Mutational analysis of a minibinder against [Ribosomal protein bS18]-alanine N-acetyltransferase

The target was [Ribosomal protein bS18]-alanine N-acetyltransferase from Aerococcaceae.

Target sequence: MEYQVVPIKGRQLISPLKEQLLAFNQTFGWSVEQSEADFANEYSEYYCLVDKEMVLGYVGLHHVLDEASINHVYIQPDYRQQGLAHALINFVLTQLAYRQVKHLFLEVRANNQAAIRLYEASGFELLGRRNNYYQHPVEDALIYQKKVG

Starting binder sequence: MLDEDFERAIEAIKKNPNPEERFERLIRKFLRSGDGDDPERRIQIYLFKRYFFPGDDKSDITI

A model of the two together, with the target as the first chain:
Amino acid sequence: MEYQVVPIKGRQLISPLKEQLLAFNQTFGWSVEQSEADFANEYSEYYCLVDKEMVLGYVGLHHVLDEASINHVYIQPDYRQQGLAHALINFVLTQLAYRQVKHLFLEVRANNQAAIRLYEASGFELLGRRNNYYQHPVEDALIYQKKVG
Amino acid sequence: MLDEDFERAIEAIKKNPNPEERFERLIRKFLRSGDGDDPERRIQIYLFKRYFFPGDDKSDITI
Repeated sequence: MEYQVVPIKGRQLISPLKEQLLAFNQTFGWSVEQSEADFANEYSEYYCLVDKEMVLGYVGLHHVLDEASINHVYIQPDYRQQGLAHALINFVLTQLAYRQVKHLFLEVRANNQAAIRLYEASGFELLGRRNNYYQHPVEDALIYQKKVG
Repeated sequence: MLDEDFERAIEAIKKNPNPEERFERLIRKFLRSGDGDDPERRIQIYLFKRYFFPGDDKSDITI
């Protein structure tokens, strides 16, 4: 399997990547309309892990000034547990450092131990906690920060 | 919870004819005027940015 990471601004998404991202974002509860609004957003960037034209996974983020915030990290079911999420996040961090981004933020469900382990192993540090931040089900969020570069 | 000052700023931005320019200007102001090491202030600025963008659900990860 040969793959590469393709960084692309949300406004520059075209077929066949765009349709795949629309479908994958629906797994996070984003409707097609919500995803298209995010793609039209000046600040939206997607880092797509691609084999030929197939998206194996991606990170969606907002990049505003010298800060960025992760929206989604997704790996397709058949490709999980192979270190691809680690590789993708490390690529994103390297690119953000090159582009002089200073801080990367994210939020995660407090009970998502796999994600928490991934972020802490990637050098993210706990910044704070927000009670009842998530719905369906209700759950606290942990807010993480990585000082980039 | 987002502070009332940040909530009012979001409403003012949404009514602005150039909301993206206003948003960036306010972010620069918040970053310059804040105590840079205060974790709670950093979280408030982060939440302010999240509220500007459309979407009902927050960030998530499936790996």

All structures and binding outcomes described here were computed, and none was measured.

The first round introduced three mutations into the binder, Ile27 to Arg, Lys49 to Tyr and Asp60 to Tyr, and the variant ranked far worse than the starting design. Ile27 had rested against target Leu65, and Lys49 had formed a salt bridge with target Glu67. Asp60, in the binder's short strand, had touched target Phe28 and paired its backbone with target Asn71 and Val73. The variant could not be placed reliably on the target, so the loss could not be traced to any one mutation. The starting sequence remained the working design.

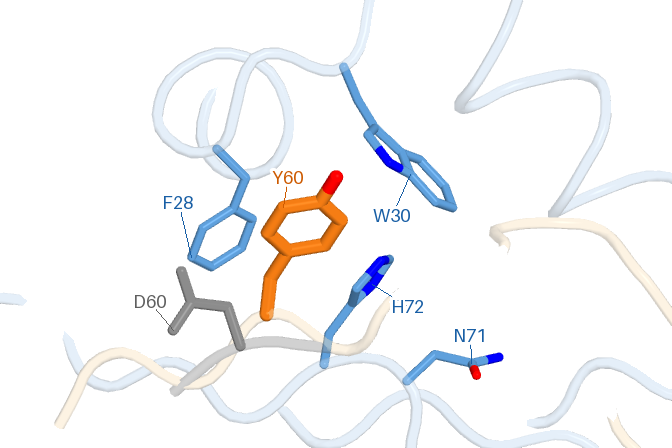
Binder Asp60 to Tyr, with the old side chain in gray, the new one in orange, and target Phe28, Trp30, Asn71 and His72 in blue. Each close-up shows one of several predicted models, with close polar atoms joined by dashes; the description keeps to bonds found in a majority of the models.

In round 2, Ile27 to Leu was favored by the calculation. At this position in helix 2, isoleucine had reached only target Leu65, whereas leucine also reached target Val64. The two side chains are isomers, so the benefit probably came from a better fit of shape to this nonpolar patch. Elsewhere, binder Leu31 and Arg42 gained contacts with target Leu65 and Leu127, respectively, and a salt bridge formed between binder Asp37 and target Lys147, while that between binder Glu40 and target Arg130 was lost. Leu27 was carried forward.

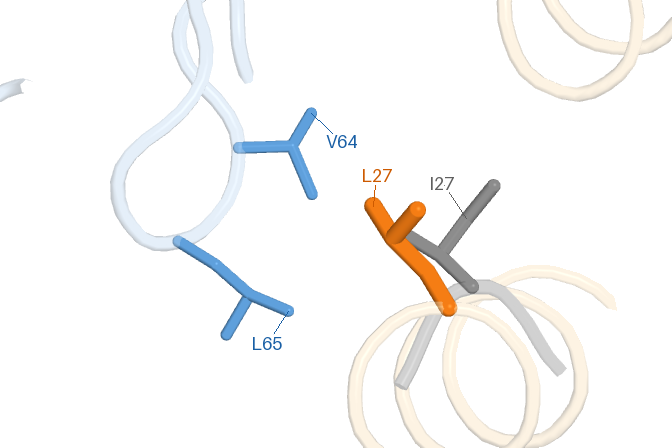
Binder Ile27 to Leu, shown with target Val64 and Leu65.

Round 3 tested Thr62 to Gln, which left the ranking essentially unchanged. Threonine, in the strand, had hydrogen bonded to target Arg80 and paired its backbone with target Ile75. Glutamine gave up Arg80 but hydrogen bonded to target Thr27, lay against target Phe28 and Tyr74, and extended the backbone pairing to target Val73. The broader set of contacts brought no computed advantage, and the working design kept threonine.

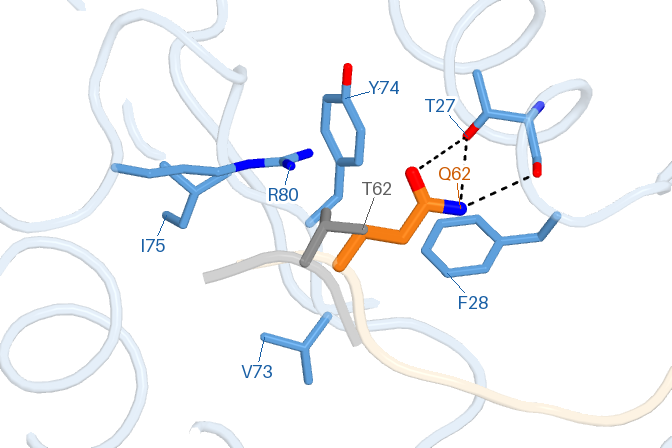
Binder Thr62 to Gln among target Thr27, Phe28, Val73, Tyr74, Ile75 and Arg80.

Asp57 to Leu, in round 4, ranked about level with the working design. This residue lies in the loop between helix 3 and the strand. Aspartate had made a backbone hydrogen bond with target Gln135, whereas leucine settled against target Trp30 and Gln34. Other contacts shifted in both directions, and the gains and losses may have offset one another. The mutation was not kept.

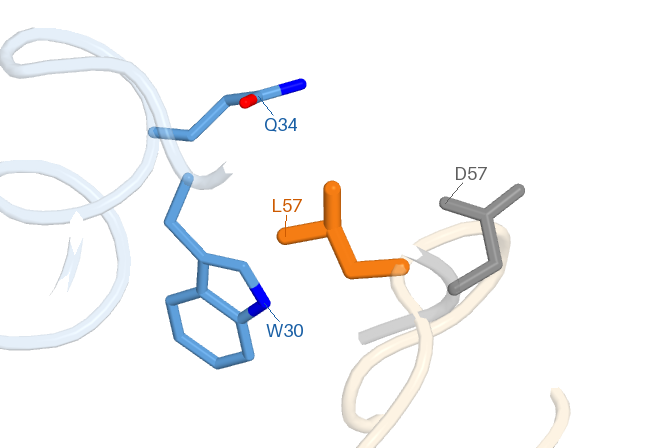
Binder Asp57 to Leu near target Trp30 and Gln34, with the earlier binder superimposed on the new pose.

In round 5, Glu24 to Phe was strongly disfavored by the calculation and was discarded. Glu24, in helix 2, had sat near the like charge of target Glu42, but it had also hydrogen bonded to target Tyr43 and made close contact with that residue and target Val64. No dependable binding geometry emerged with phenylalanine. Any relief of charge repulsion was presumably outweighed by the loss of the hydrogen bond acceptor or by the bulk of the ring.

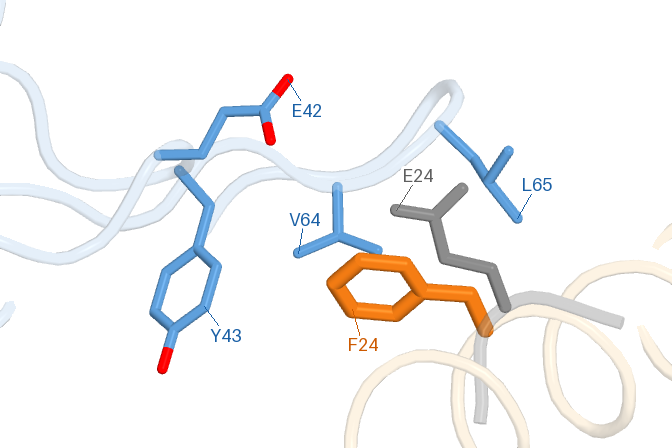
Binder Glu24 to Phe, shown with target Glu42, Tyr43, Val64 and Leu65.

Round 6 combined Arg42 to His, Lys58 to Gln and Ile63 to Asp, which together were predicted to destabilize the complex severely. Arg42, in helix 3, had formed a salt bridge with target Glu67 and hydrogen bonds with target His103 and Gln145. Lys58 had only grazed the target, while the terminal Ile63 had nestled among target Ala85, Ala114, Ala115 and Leu118. The variant's placement was uncertain, and it was dropped. Histidine lacks the reach and steady charge of arginine, and aspartate is poorly suited to a nonpolar pocket, so either could have contributed.

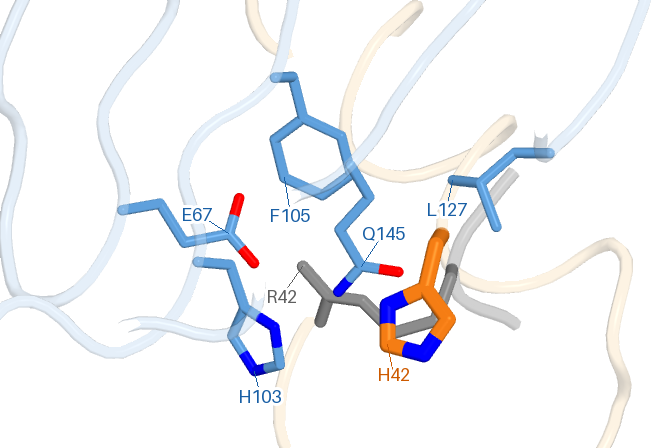
Binder Arg42 to His beside target Glu67, His103, Phe105, Leu127 and Gln145.

Glu20 to Ile, Gly55 to Phe and Ile63 to Leu were made together in round 7 and ranked far worse. Glu20 had touched target Tyr43 close to the negative charge of target Glu42, Gly55 had brushed target Tyr133, and Ile63 had occupied the nonpolar pocket. The calculation found no credible arrangement for this variant, leaving the cause unresolved. Replacing a loop glycine with a large ring can restrict the backbone, but that effect was not separated from the other mutations. None was retained.

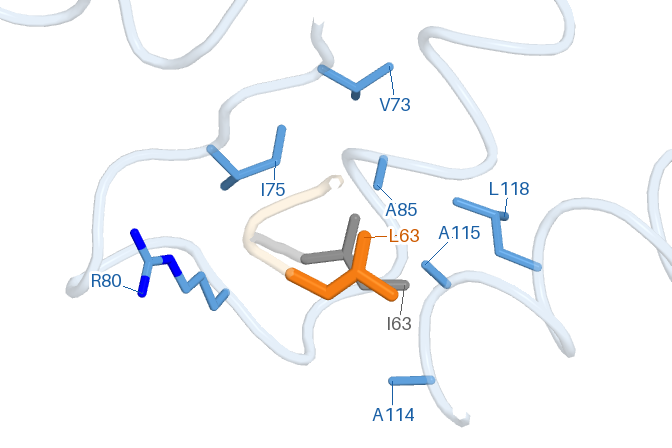
Binder Ile63 to Leu among target Val73, Ile75, Ala85, Ala114, Ala115 and Leu118.

In round 8, the combination of Arg50 to Gln, Pro54 to Leu and Thr62 to Gln was computed to be favorable. Arg50 had formed a salt bridge with target Glu107 and hydrogen bonds with target Asn71 and the backbone of target Ile70, whereas Gln50 made only marginal contact. Pro54 had lacked a consistent partner, but Leu54 lay against target Trp30. Gln62 made the same contacts as in round 3. Nearby, binder Asp57 and the backbone of binder Lys58 gained hydrogen bonds to target Gln34 and Trp30, respectively.

Because Gln62 alone had been neutral, the improvement probably involved one or both of the helix 3 mutations. Leucine against an aromatic ring, in place of a helix-distorting proline, was a plausible contributor, although it was not tested separately. All three mutations entered the working design.

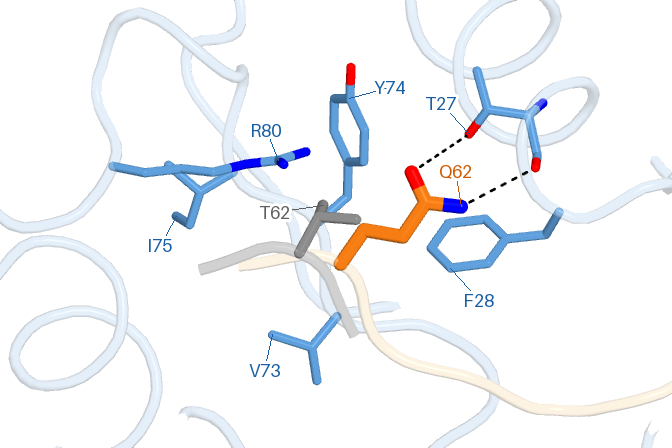
Binder Thr62 to Gln, shown with target Thr27, Phe28, Val73, Tyr74, Ile75 and Arg80.

Ile45 to Met was neither favored nor disfavored in round 9. Isoleucine, in helix 3, had made glancing contact with target Glu67, and methionine found no persistent partner. The position appeared to contribute little to the interface in this design, and isoleucine stayed.

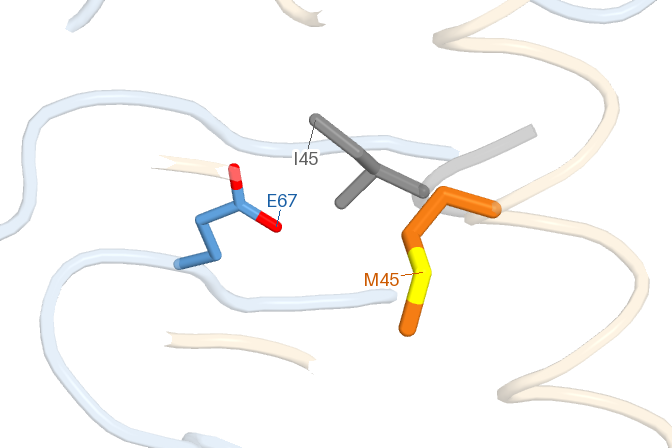
Binder Ile45 to Met near target Glu67.

Round 10 changed Leu27 to Asn, and the calculation disfavored it heavily. Leucine had fitted against target Val64 and Leu65, which asparagine scarcely reached. Binder Glu24 also lost its contact with target Val64, and binder Arg42 its packing against target His103 and Phe105. A polar amide is a poor match for aliphatic side chains, and together with round 2 this result suggested that position 27 needed a nonpolar residue of suitable shape. Leucine was retained.

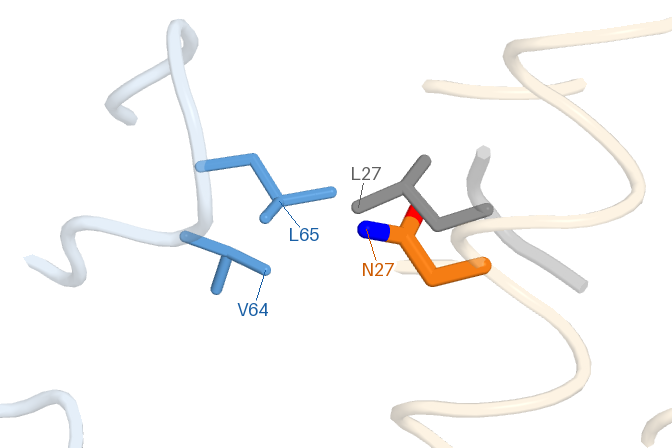
Binder Leu27 to Asn beside target Val64 and Leu65.

In round 11, Asp57 to Asn made no appreciable difference to the ranking and was not adopted. Both residues touched target Trp30 and Gln34 and hydrogen bonded to the latter. Since leucine had also been tolerated here in an earlier working design, the negative charge seemed dispensable.

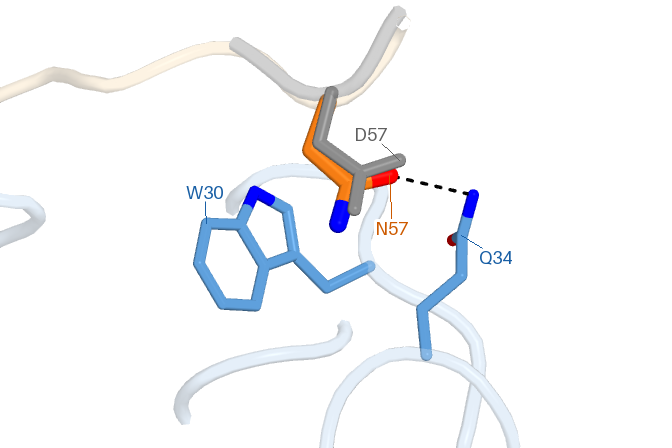
Binder Asp57 to Asn, shown with target Trp30 and Gln34.

Phe23 to Tyr, Leu31 to Gly and Gln62 to Asn, in round 12, were computed to be highly unfavorable. Phe23 and Leu31, both in helix 2, had contacted target Val64 and Glu67, respectively, and Gln62 had reached target Thr27, Phe28 and Tyr74. No trustworthy model of the new complex was obtained. A hydroxyl near a nonpolar patch, a helix-weakening glycine and a shortened amide side chain were all possible causes. The working design was unchanged.

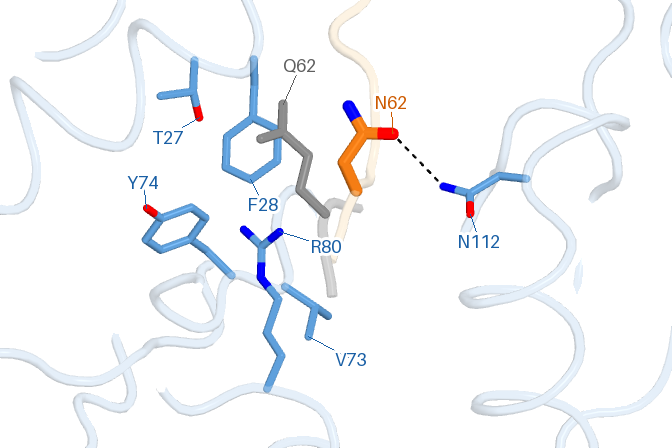
Binder Gln62 to Asn among target Thr27, Phe28, Val73, Tyr74, Arg80 and Asn112.

Round 13 introduced Phe23 to Asp, Arg42 to Asn and Tyr46 to Asp, and the variant ranked far below the working design. Phe23 had covered target Val64, and Arg42 had engaged target Glu67, His103 and Gln145. Tyr46 had lain against target Phe105 and Ile143 while hydrogen bonding to target Glu107. The binder moved to a different pose in which none of the new residues held a lasting contact. The short polar side chains probably could not replace the lost packing, and Asp46 may also have been repelled by target Glu107. The set was discarded.

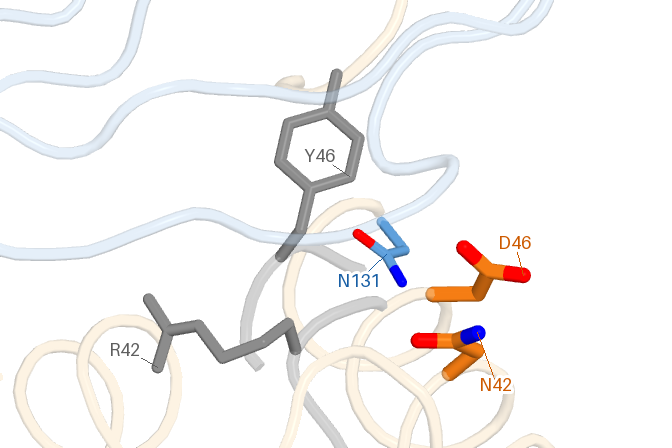
Binder Arg42 to Asn and Tyr46 to Asp with target Asn131, the earlier binder being superimposed on the new pose.

In round 14, Phe53 to Ser, Ser59 to Asn and Asp60 to Lys were predicted to destabilize the complex. Phe53 had spanned target Tyr43, His62 and Val64, but serine kept only His62, to which it hydrogen bonded. Residue 59 exchanged target Asn71 and Tyr134 for a backbone hydrogen bond to target Trp30. Lys60 gained a salt bridge with target Glu107 and a hydrogen bond to target Tyr133, but lost aspartate's salt bridge with target Arg109 and its backbone pairing with target Asn71 and Val73. The new polar contacts apparently did not make up for the lost aromatic packing and strand pairing, and the mutations were not kept.

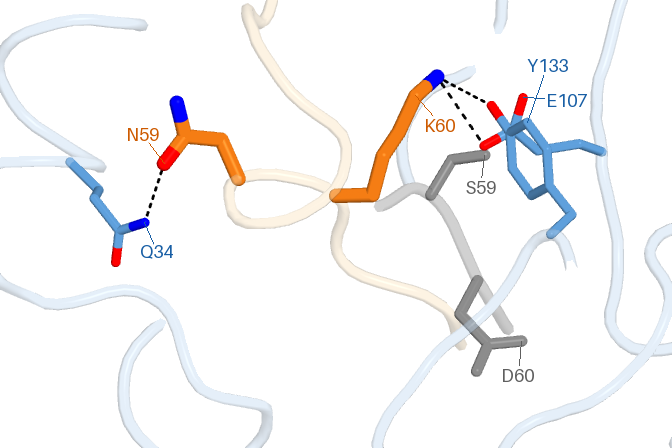
Binder Asp60 to Lys and Ser59 to Asn near target Gln34, Glu107 and Tyr133, with the earlier binder overlaid on the new pose.

Round 15 brought together Asp37 to Trp, Arg42 to Asn and Ile61 to Phe, a set that the calculation strongly disfavored. Trp37 touched target Gln145 and Lys147 but gave up aspartate's salt bridge to that lysine. Asn42 kept only target Phe105 from among arginine's partners. Phe61 held on to target Val73, Val108 and Tyr119, lost target Ala115, and added target Ile70 and His72. The missing charge pairs offered one explanation and crowding by the larger ring at position 61 another. The variant was set aside.

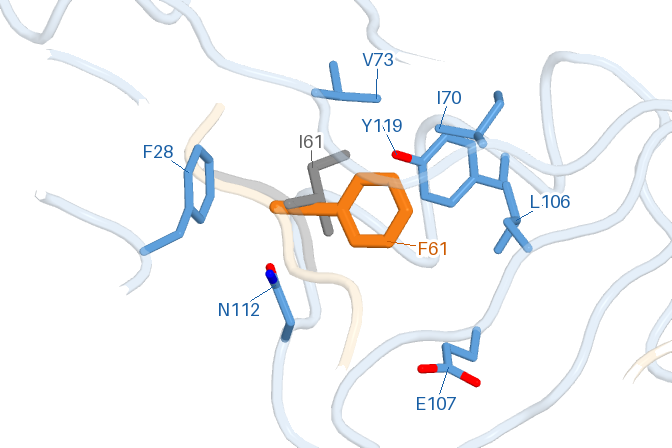
Binder Ile61 to Phe among target Phe28, Ile70, Val73, Asn112 and Tyr119.

Phe53 to Tyr, Leu54 to Ile and Lys58 to Met ranked much worse in round 16 and were dropped. Tyr53 kept target Tyr43 and His62 but lost target Val64. Ile54 still touched target Trp30, and Met58 preserved lysine's contacts while adding target Tyr134. Binder Arg42 lost its hydrogen bond to target Gln145. These modest changes did not explain so large a drop, although an added hydroxyl at position 53 or a beta-branched residue in the helix might have carried a cost.

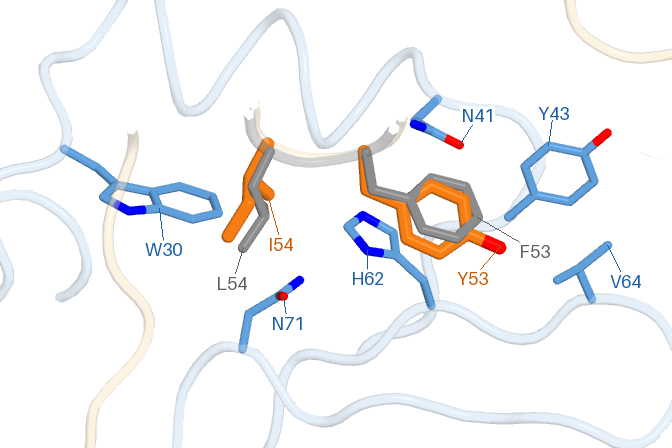
Binder Phe53 to Tyr and Leu54 to Ile, shown with target Trp30, Asn41, Tyr43, His62, Val64 and Asn71.

In round 17, Lys49 to Met was predicted to stabilize the complex. Lysine, in helix 3, had lain against target Glu67 and Phe105 and formed a salt bridge with the glutamate. Methionine gave up the bridge, stayed in contact with both residues and added target Ala68. Binder Ile45 and Tyr46 gained contacts with target Phe105 and Ser69, respectively, and binder Gln50 gained a hydrogen bond to target Tyr133. An uncharged chain of similar length probably fitted here without the cost of stripping water from a charge, while binder Arg42 still paired with target Glu67. Met49 joined the working design.

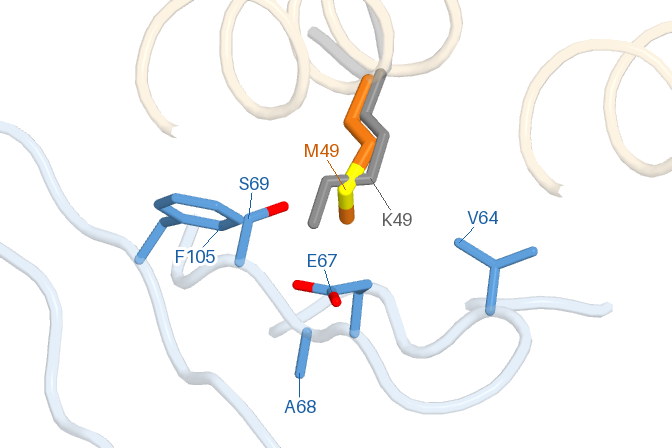
Binder Lys49 to Met beside target Val64, Glu67, Ala68, Ser69 and Phe105.

Round 18 tested Ile43 to Val, Leu47 to Glu and Leu54 to Thr, which were computed to be unfavorable. Val43 and Thr54 kept their respective contacts with target Leu127 and Trp30, but with smaller side chains. Leu47 had rested on target Arg130, whereas glutamate made no stable contact despite its complementary charge. A reduction in nonpolar surface along helix 3 was a likely cause, and the mutations were not carried forward.

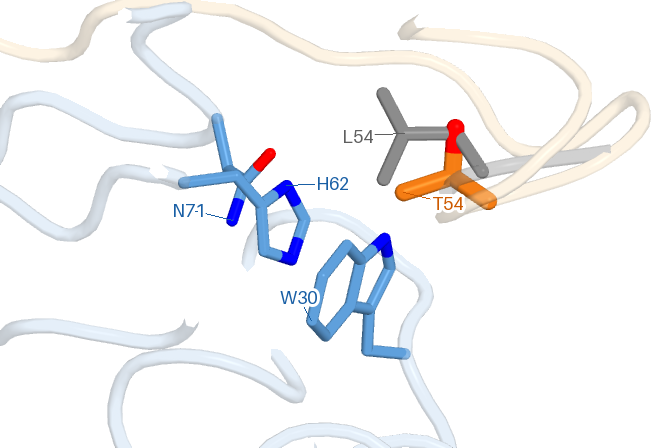
Binder Leu54 to Thr near target Trp30, His62 and Asn71.

With Leu31 to Lys, in round 19, the ranking stayed about the same. Lysine preserved leucine's contact with target Glu67 and added salt bridges to target Asp66 and Glu67. These may have only repaid the cost of desolvating and ordering a flexible charged side chain. The working design kept leucine.

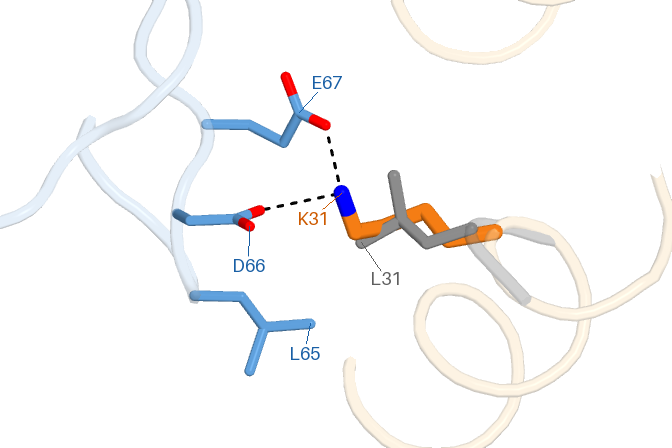
Binder Leu31 to Lys, shown with target Leu65, Asp66 and Glu67.

The best design overall was the one from round 17, which ranked far better than the start. It carried Ile27 to Leu, Lys49 to Met, Arg50 to Gln, Pro54 to Leu and Thr62 to Gln, and its interface was predicted with confidence.

Final binder sequence: MLDEDFERAIEAIKKNPNPEERFERLLRKFLRSGDGDDPERRIQIYLFMQYFFLGDDKSDIQI

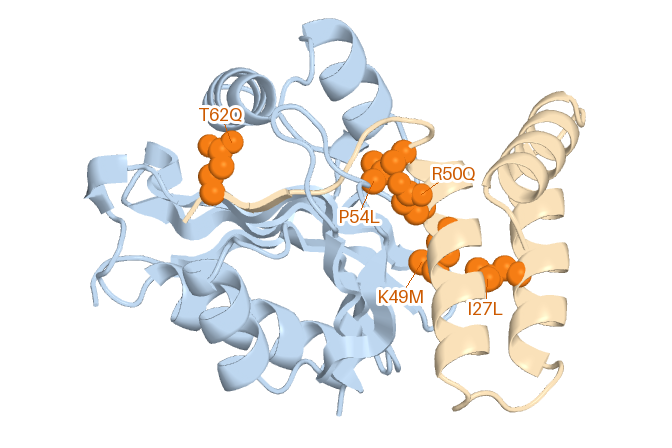
The whole final complex, with the target in pale blue, the binder in pale orange and the side chains that differ from the start as orange spheres.

Taken together, the predictions favored a binder that laid well-fitted nonpolar side chains against the target's Val64 to Ala68 segment and Phe105. Single mutations supported leucine at binder position 27 and methionine at 49, and also glutamate over phenylalanine at 24, where it hydrogen bonded to target Tyr43. Evidence from combined mutations was less direct. It was consistent with arginine at 42 for target Glu67, His103 and Gln145, tyrosine at 46 for target Phe105 and Glu107, phenylalanine at 53 for target Tyr43, His62 and Val64, and leucine at 54 for target Trp30. The best design also paired the backbone of binder Asp60 and Gln62 with target Asn71, Val73 and Ile75, with binder Ile61 and Ile63 in largely nonpolar sites alongside.

The predictions argued against a small polar residue at binder position 27, a bulky ring at 24, and combinations that shortened Arg42, removed the interface aromatics or disturbed the strand pairing. Binder positions 45 and 57 tolerated the substitutions tried, and position 31 accepted lysine, but extra salt bridges or hydrogen bonds were not in themselves enough to improve predicted binding.